Scientist: The target is a HigA family addiction module antidote protein from Bacteroidota.

Target sequence: MSTYKVIGNDGRELRPAFPTHPGEVLEMELEARELKKSSFAMDLRMYPSHFSDILKGRRGISAAIALKLEKALGIDAAFWLRMQMDYDLAIERQKLVEA

Starting binder: SKERLLKLLRLLRFLEELKGRGIPVYSERVVQLTQEVFGMSEEEARELLEEAAKIGGFGIPQNAPDIDEETFQELKEMFEKIAKQ

Predicted complex (target, then binder):
């Protein structure tokens, strides 16, 4: 599955970390661009509570939302969807191990 | 810092693009690209790469085939476009 290895500071291969929900990356992007969460949600024509759920990882990024983000931020919808897919799969795989 | 956060996010987007295209790029080449695109030291680039890979939940190949100079420049141009956003 993985075609990549990450080398840590001591030269040893790092195990892949549990992937980050794309909402956290979105929050980082807003911070880096100095965009306010409530104003940005309004620009997307989205209730602030729904947007907050996305940023907190309680709600996933759908294809529709990913396209809105692409238009607003210039970041391809595929970027958001790949991160969401990786997160969703990681969650489900963890359930299989813990079961 | 804000500048480092932007560089981290741009590197993450580049890595996700490589993953989406199925392009295995040797980790030393990714470090080199990061140095050239952002004008940072090797140590800084390695740290940034480690952080971005942790966020994306993936590893960067140590044993992928090397790339020729033409391919390297194409990847650099892609990364530079991302970095301008």
């Amino acid at each position: 599955m993985s075609t990549y290895k990450v080398i840590g500071n001591d030269g040893r291969e790092l195990r892949p970390a549990f992937p980050t929900h794309p909402g956290e990356v979105l929050e980082m992007e807003l911070e880096a661009r100095e965009l306010k969460k409530s104003s940005f949600a309004m620009d997307l024509r989205m209730y602030p509570s729904h947007f907050s759920d996305i940023l907190k990882g309680r709600r996933g990024i759908s294809a529709a939302i990913a396209l809105k983000l692409e238009k607003a931020l210039g970041i391809d919808a595929a970027f958001w969807l790949r991160m969401q897919m990786d997160y969703d799969l990681a969650i489900e795989r963890q359930k299989l191990v813990e079961a | 810092s804000k500048e480092r956060l932007l560089k981290l996010l741009r590197l993450l987007r580049f890595l996700e693009e490589l993953k989406g295209r199925g392009i295995p790029v040797y980790s030393e080449r990714v470090v080199q690209l990061t140095q050239e695109v952002f004008g940072m030291s090797e140590e800084e680039a390695r740290e940034l790469l480690e952080e971005a890979a942790k966020i994306g939940g993936f590893g960067i190949p140590q044993n992928a085939p090397d790339i020729d100079e033409e391919t390297f420049q194409e990847l650099k141009e892609m990364f530079e476009k991302i970095a301008k956003q």

Colleague: The structures and binding outcomes here are all predictions, with no measurements behind them.

Scientist: What is the verdict on the first step, Leu12Ile in the binder?

Colleague: Detrimental, by prediction. Leu12, in the binder's first helix, rests against the target's Val25, Phe79 and Met83, while isoleucine keeps only Phe79. Both are hydrophobic, so branching nearer the backbone probably fits this patch less well.

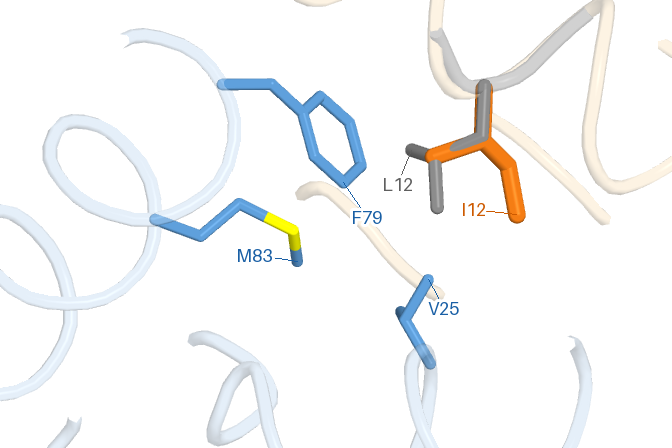
Leu12Ile beside target Val25, Phe79 and Met83, with the old side chain gray, the new one orange and target residues blue. Throughout, dashed lines are the polar contacts of just the one model drawn; the description keeps to bonds found in a majority of the models.

Scientist: Imagine the baseline with only Gly59Thr. How would affinity compare?

Colleague: Predicted affinity is roughly unchanged. This loop glycine grazes the target's Ser2 and Tyr4 through Val6. Threonine lies against Glu13 and Leu14 instead, with no evident benefit.

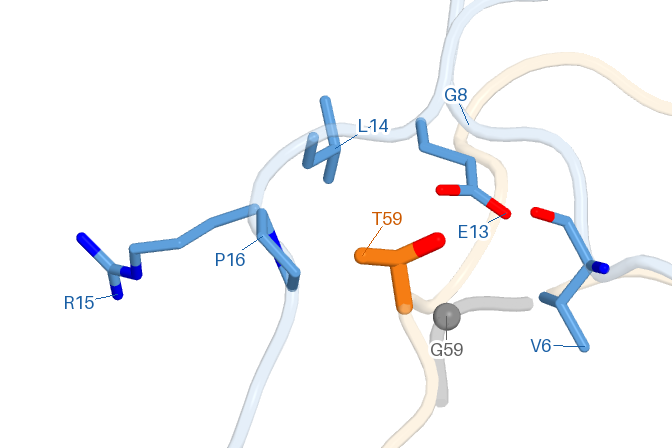
Gly59Thr near target Val6, Glu13 and Leu14, with the old binder overlaid on the new pose.

Scientist: How does Leu12Asn affect recognition of the target?

Colleague: Predicted recognition suffers greatly, and no reliable pose emerges. A short, polar amide is probably a poor match for the target's greasy Val25, Phe79 and Met83.

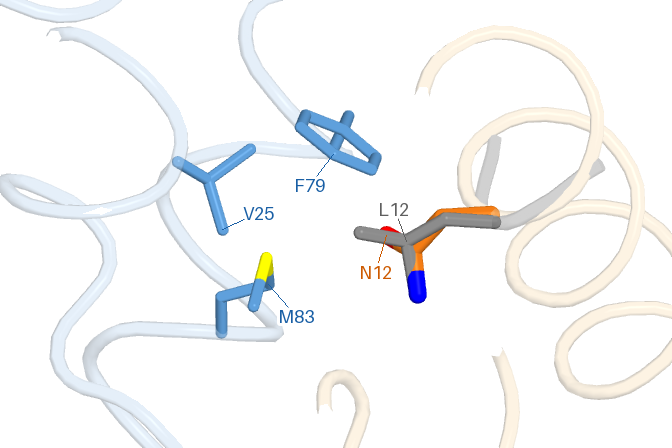
Leu12Asn overlaid on the earlier pose, beside target Val25, Phe79 and Met83.

Scientist: Your verdict on Leu6Met/Gln85Asn?

Colleague: Predicted to be beneficial, so this becomes the baseline. Met6 sits on the target's Ala32, as leucine did. At the binder's tail, Gln85 only brushed target Arg33 and Gly74, whereas Asn85 hydrogen-bonds to the backbone of Leu73 and Gly74, and through its own backbone to Arg33. The pose shifts, and binder Glu16 meets target Met83. The new bonds may help, but neither substitution appears alone.

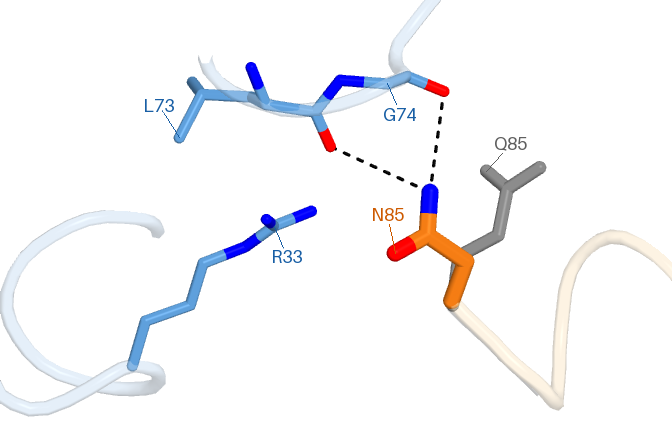
Gln85Asn with target Arg33, Leu73 and Gly74.

Scientist: Suppose the next step adds only Leu9Lys.

Colleague: Expected affinity is far lower, with no dependable pose. Leu9, in the first helix, lies against the target's Met28 and Glu29. Despite that nearby acid, the site seems to need hydrophobic packing, and burying a charge is costly.

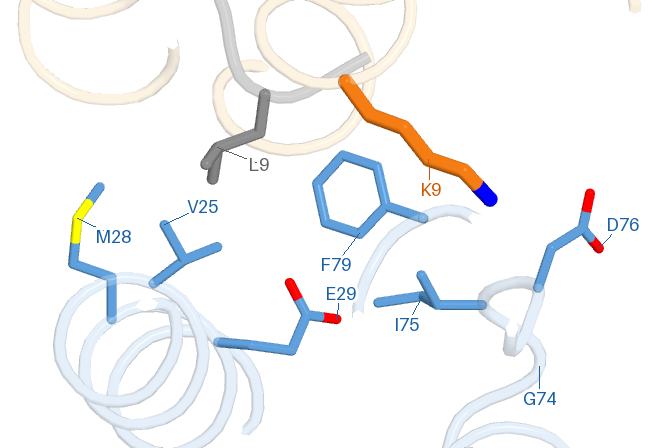
Leu9Lys near target Val25, Met28, Glu29 and Phe79.

Scientist: What happens to recognition with Leu12Glu/Tyr26Gln/Ile60Ala/Gln62Leu?

Colleague: It falls sharply in the prediction, leaving no trustworthy pose. The binder's loop residues Tyr26, Ile60 and Gln62 had only glancing contacts. A carboxylate facing target Val25 and Phe79 is the likeliest cause, though the substitutions are not separated.

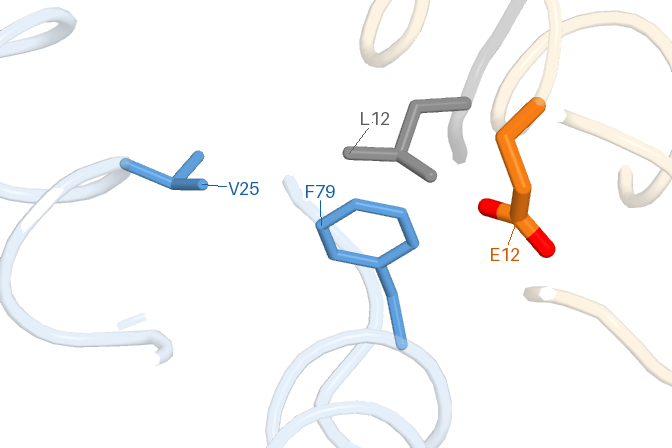
Leu12Glu beside target Val25 and Phe79.

Scientist: And the verdict on Met6Leu/Glu50Gln?

Colleague: Neutral, as modelled, so the baseline stays. Either residue at binder position 6 covers target Ala32, and neither at 50, in the third helix, makes a lasting contact. Binder Glu16 loses target Met83. This hints that Asn85 mattered more than Met6 earlier.

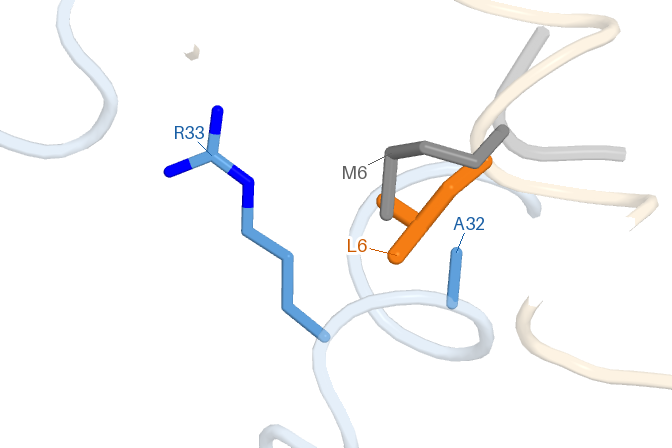
Met6Leu beside target Ala32 and Arg33.

Scientist: Picture the baseline with Leu12Met/Glu17Pro. How does it compare?

Colleague: Its predicted affinity is much lower. Met12 keeps target Val25 but loses Phe79. Pro17 removes an acid near target Asp76 and just grazes Arg82, but proline may distort the first helix. The pose moves: binder Glu16 gains contact with Arg82, while Arg10 loses its salt bridge to target Glu29, and Ile55 its backbone bond to target Thr20. Either substitution could be responsible.

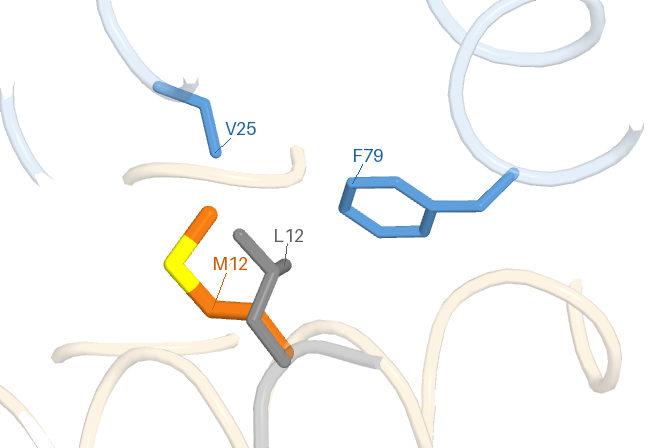
Leu12Met with target Val25 and Phe79.

Scientist: Help me understand the effect of Met6Glu/Lys19Phe/Gly56Ile/Pro61Glu.

Colleague: Modelled recognition suffers badly. Glu6 hardly reaches target Ala32, and Phe19 gives up the salt bridge to target Asp86. Ile56 skims target Pro19 as glycine did, and Glu61 gains only faint contact with target Arg12 and Leu14. Lost hydrophobic packing at position 6 may contribute, but the blame cannot be assigned.

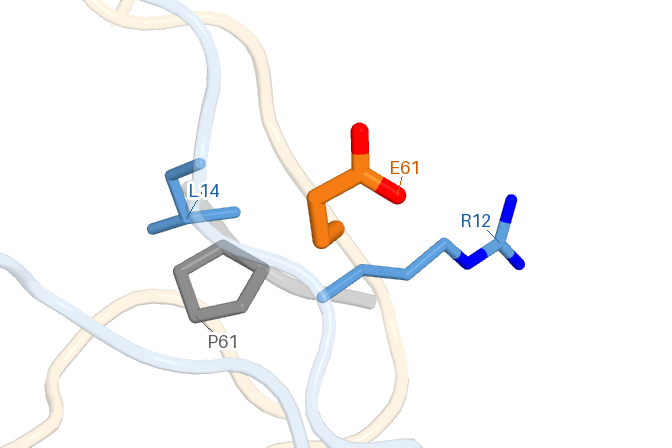
Pro61Glu near target Arg12 and Leu14, with the old binder overlaid on the new pose.

Scientist: What verdict does Leu5Val/Arg10Met/Arg13Thr/Pro61Tyr get?

Colleague: Strongly detrimental in the prediction, with no credible pose. In the baseline, Leu5 covers target Met28, Glu31 and Ala32, Arg10 pairs with Glu29, and Arg13 lies on Ile75 and Phe79, while Pro61 has no stable partner. Shorter side chains and a lost charge pair plausibly undermine the first helix's grip together.

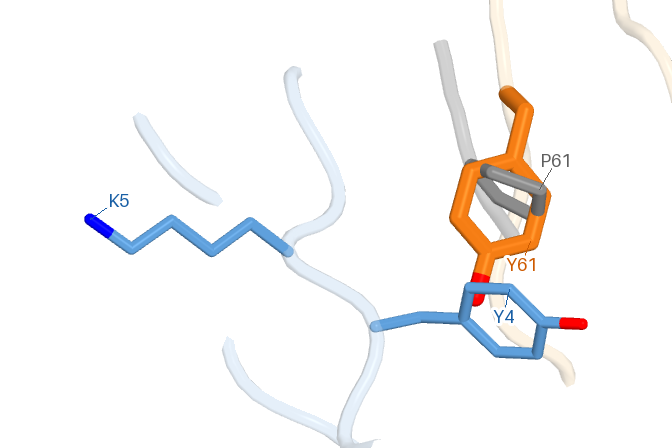
Pro61Tyr overlaid on the earlier pose, near target Tyr4 and Lys5.

Scientist: Imagine a version differing only by Lys19Ala.

Colleague: Computed affinity is comparable, and the baseline stays. The salt bridge from the first helix to target Asp86 disappears and the pose shifts. That bridge looks dispensable, so its loss alone probably does not explain the drop in the step containing Lys19Phe.

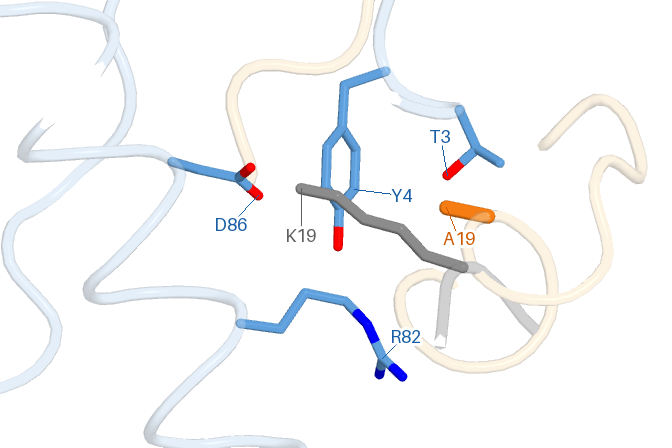
Lys19Ala near target Arg82 and Asp86.

Scientist: How does recognition respond to Arg13Ile/Ser27Ala/Phe58Ile/Gln62Ser?

Colleague: It improves in the prediction, giving a new baseline. Ile13 keeps the packing on target Ile75 and Phe79 without placing a positive charge near target Arg33. Ala27, like the serine, makes no steady contact, Ile58 brushes target Pro16, and Ser62 brushes Ile7. Binder Asn85 loses its bond to Arg33. Relieved repulsion is an attractive explanation, but Ile13 is not isolated.

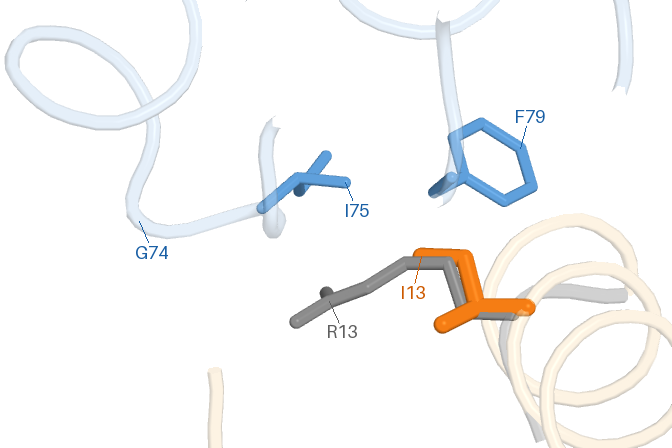
Arg13Ile with target Gly74, Ile75 and Phe79.

Scientist: The verdict on Glu16Met?

Colleague: Beneficial, as predicted, and it is carried forward. Glu16, in the first helix, lay on target Phe79 and Met83 with its charge close to Asp86. Methionine packs against Phe79, Arg82 and Met83, though the backbone bond to Arg82 goes. An uncharged, flexible side chain probably suits this hydrophobic surface while removing the repulsion.

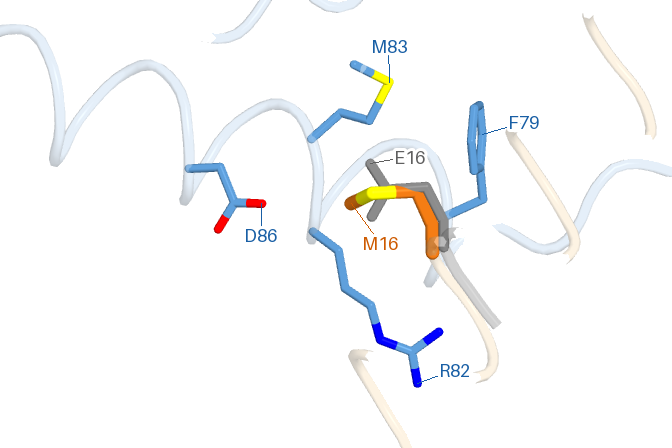
Glu16Met among target Phe79, Arg82, Met83 and Asp86.

Scientist: Suppose we add Leu9Arg/Leu12Met. What of affinity?

Colleague: It is predicted to be far lower, and no convincing pose forms. The leucines covered target Met28, Glu29, Val25 and Phe79. Arginine may bring the same buried-charge problem as lysine, although Met12 could contribute too.

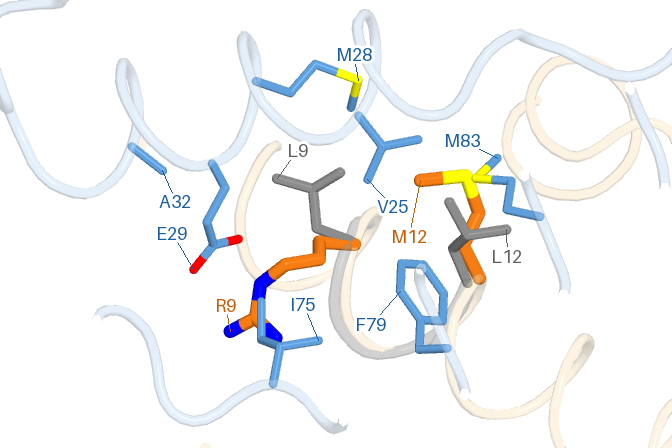
Leu9Arg/Leu12Met near target Val25, Met28, Glu29 and Phe79.

Scientist: I wonder what Lys2Gly/Gly56Asn does to recognition.

Colleague: Predicted recognition suffers. Gly2 loses the packing and salt bridge with target Glu34, merely grazing Ala32, and glycine tends to loosen helices. Asn56, in the third helix, turns faint contacts into packing on target Met83 and a hydrogen bond to Asp86. The losses may outweigh those gains, or asparagine may carry its own cost.

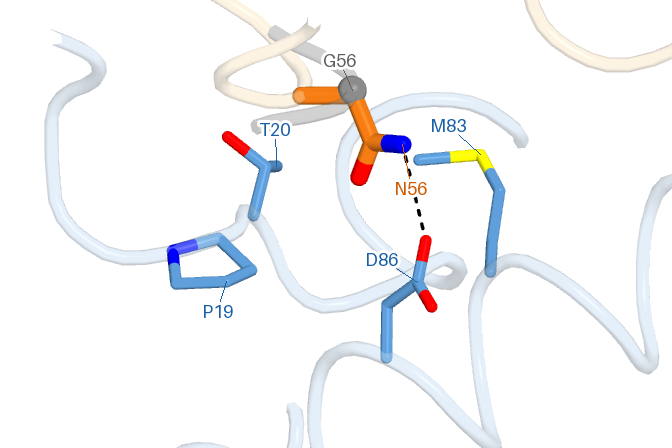
Gly56Asn near target Pro19, Thr20, Met83 and Asp86.

Scientist: Your verdict on Gly20Ala/Asn63Asp?

Colleague: Neutral in the prediction, so neither is kept. Ala20, in the first helix, settles against target Arg82, which glycine only skimmed. Loop position 63 has no lasting contact either way. The added methyl group apparently offers little.

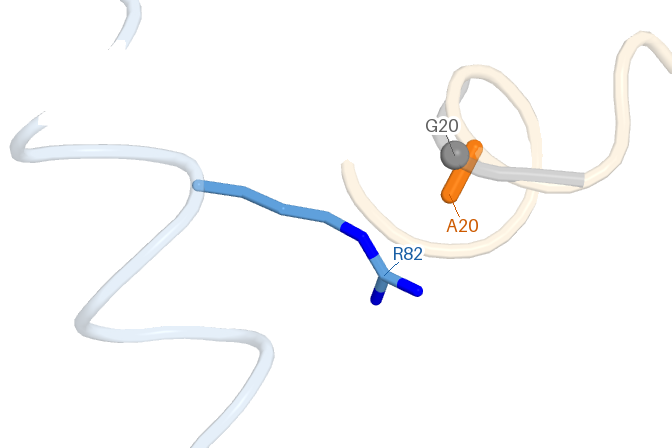
Gly20Ala beside target Arg82.

Scientist: Imagine the baseline with Arg10Gln/Gly59Met. How would it compare?

Colleague: Expected affinity is lower. Gln10 escapes the like charge of target Arg33 but forfeits the salt bridge to Glu29. Met59 packs on target Tyr4, Lys5 and Pro16, where glycine made only light contacts. The lost bridge is a reasonable suspect, though methionine might also strain the loop.

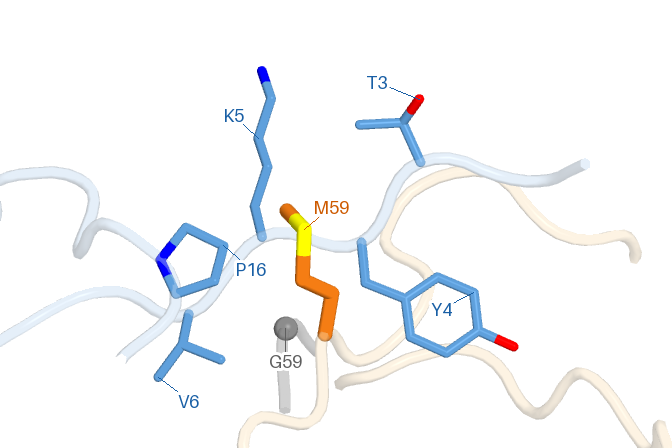
Gly59Met near target Tyr4, Lys5 and Pro16.

Scientist: Which design comes out best overall?

Colleague: The one carrying Leu6Met/Arg13Ile/Glu16Met/Ser27Ala/Phe58Ile/Gln62Ser/Gln85Asn. It is predicted to bind far better than the start, with a confidently modelled interface.

Final sequence: SKERLMKLLRLLIFLMELKGRGIPVYAERVVQLTQEVFGMSEEEARELLEEAAKIGGIGIPSNAPDIDEETFQELKEMFEKIAKN

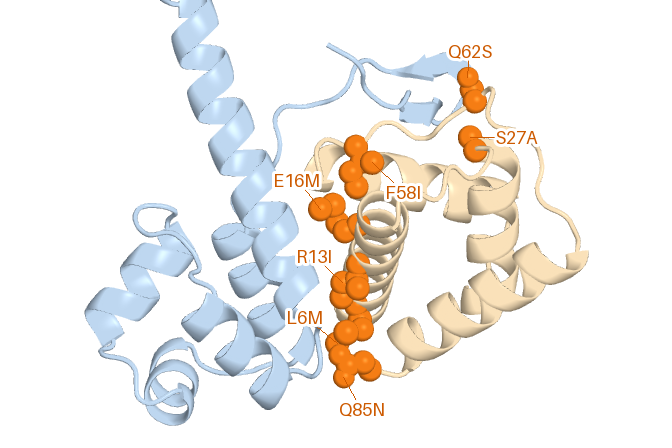
The final complex, with the target pale blue, the binder pale orange and side chains that differ from the start as orange spheres.

Scientist: So what does this target want from a binder?

Colleague: The predictions favor a hydrophobic face on the binder's first helix. Leu5 and Leu9 cover the target around Met28, leucine or methionine at 6 covers Ala32, and Leu12 fits Val25 and Phe79, where even isoleucine does worse. Methionine at 16, and probably isoleucine at 13, extend that face around Phe79 without placing like charges together.

At the edges, they lean toward keeping binder Lys2 and Arg10 opposite target Glu34 and Glu29, and Asn85 against the backbone of Leu73 and Gly74, though none is tested alone. The best model also bonds binder Ile55 to target Thr20, and binder Ile60 and Ser62 to target Lys5. Binder Lys19 appears optional.

They argue against charge at 9, polar residues at 12 and, less certainly, proline within the first helix. Extra contacts at 20, 56 or 59 bring no predicted gain in the variants tried.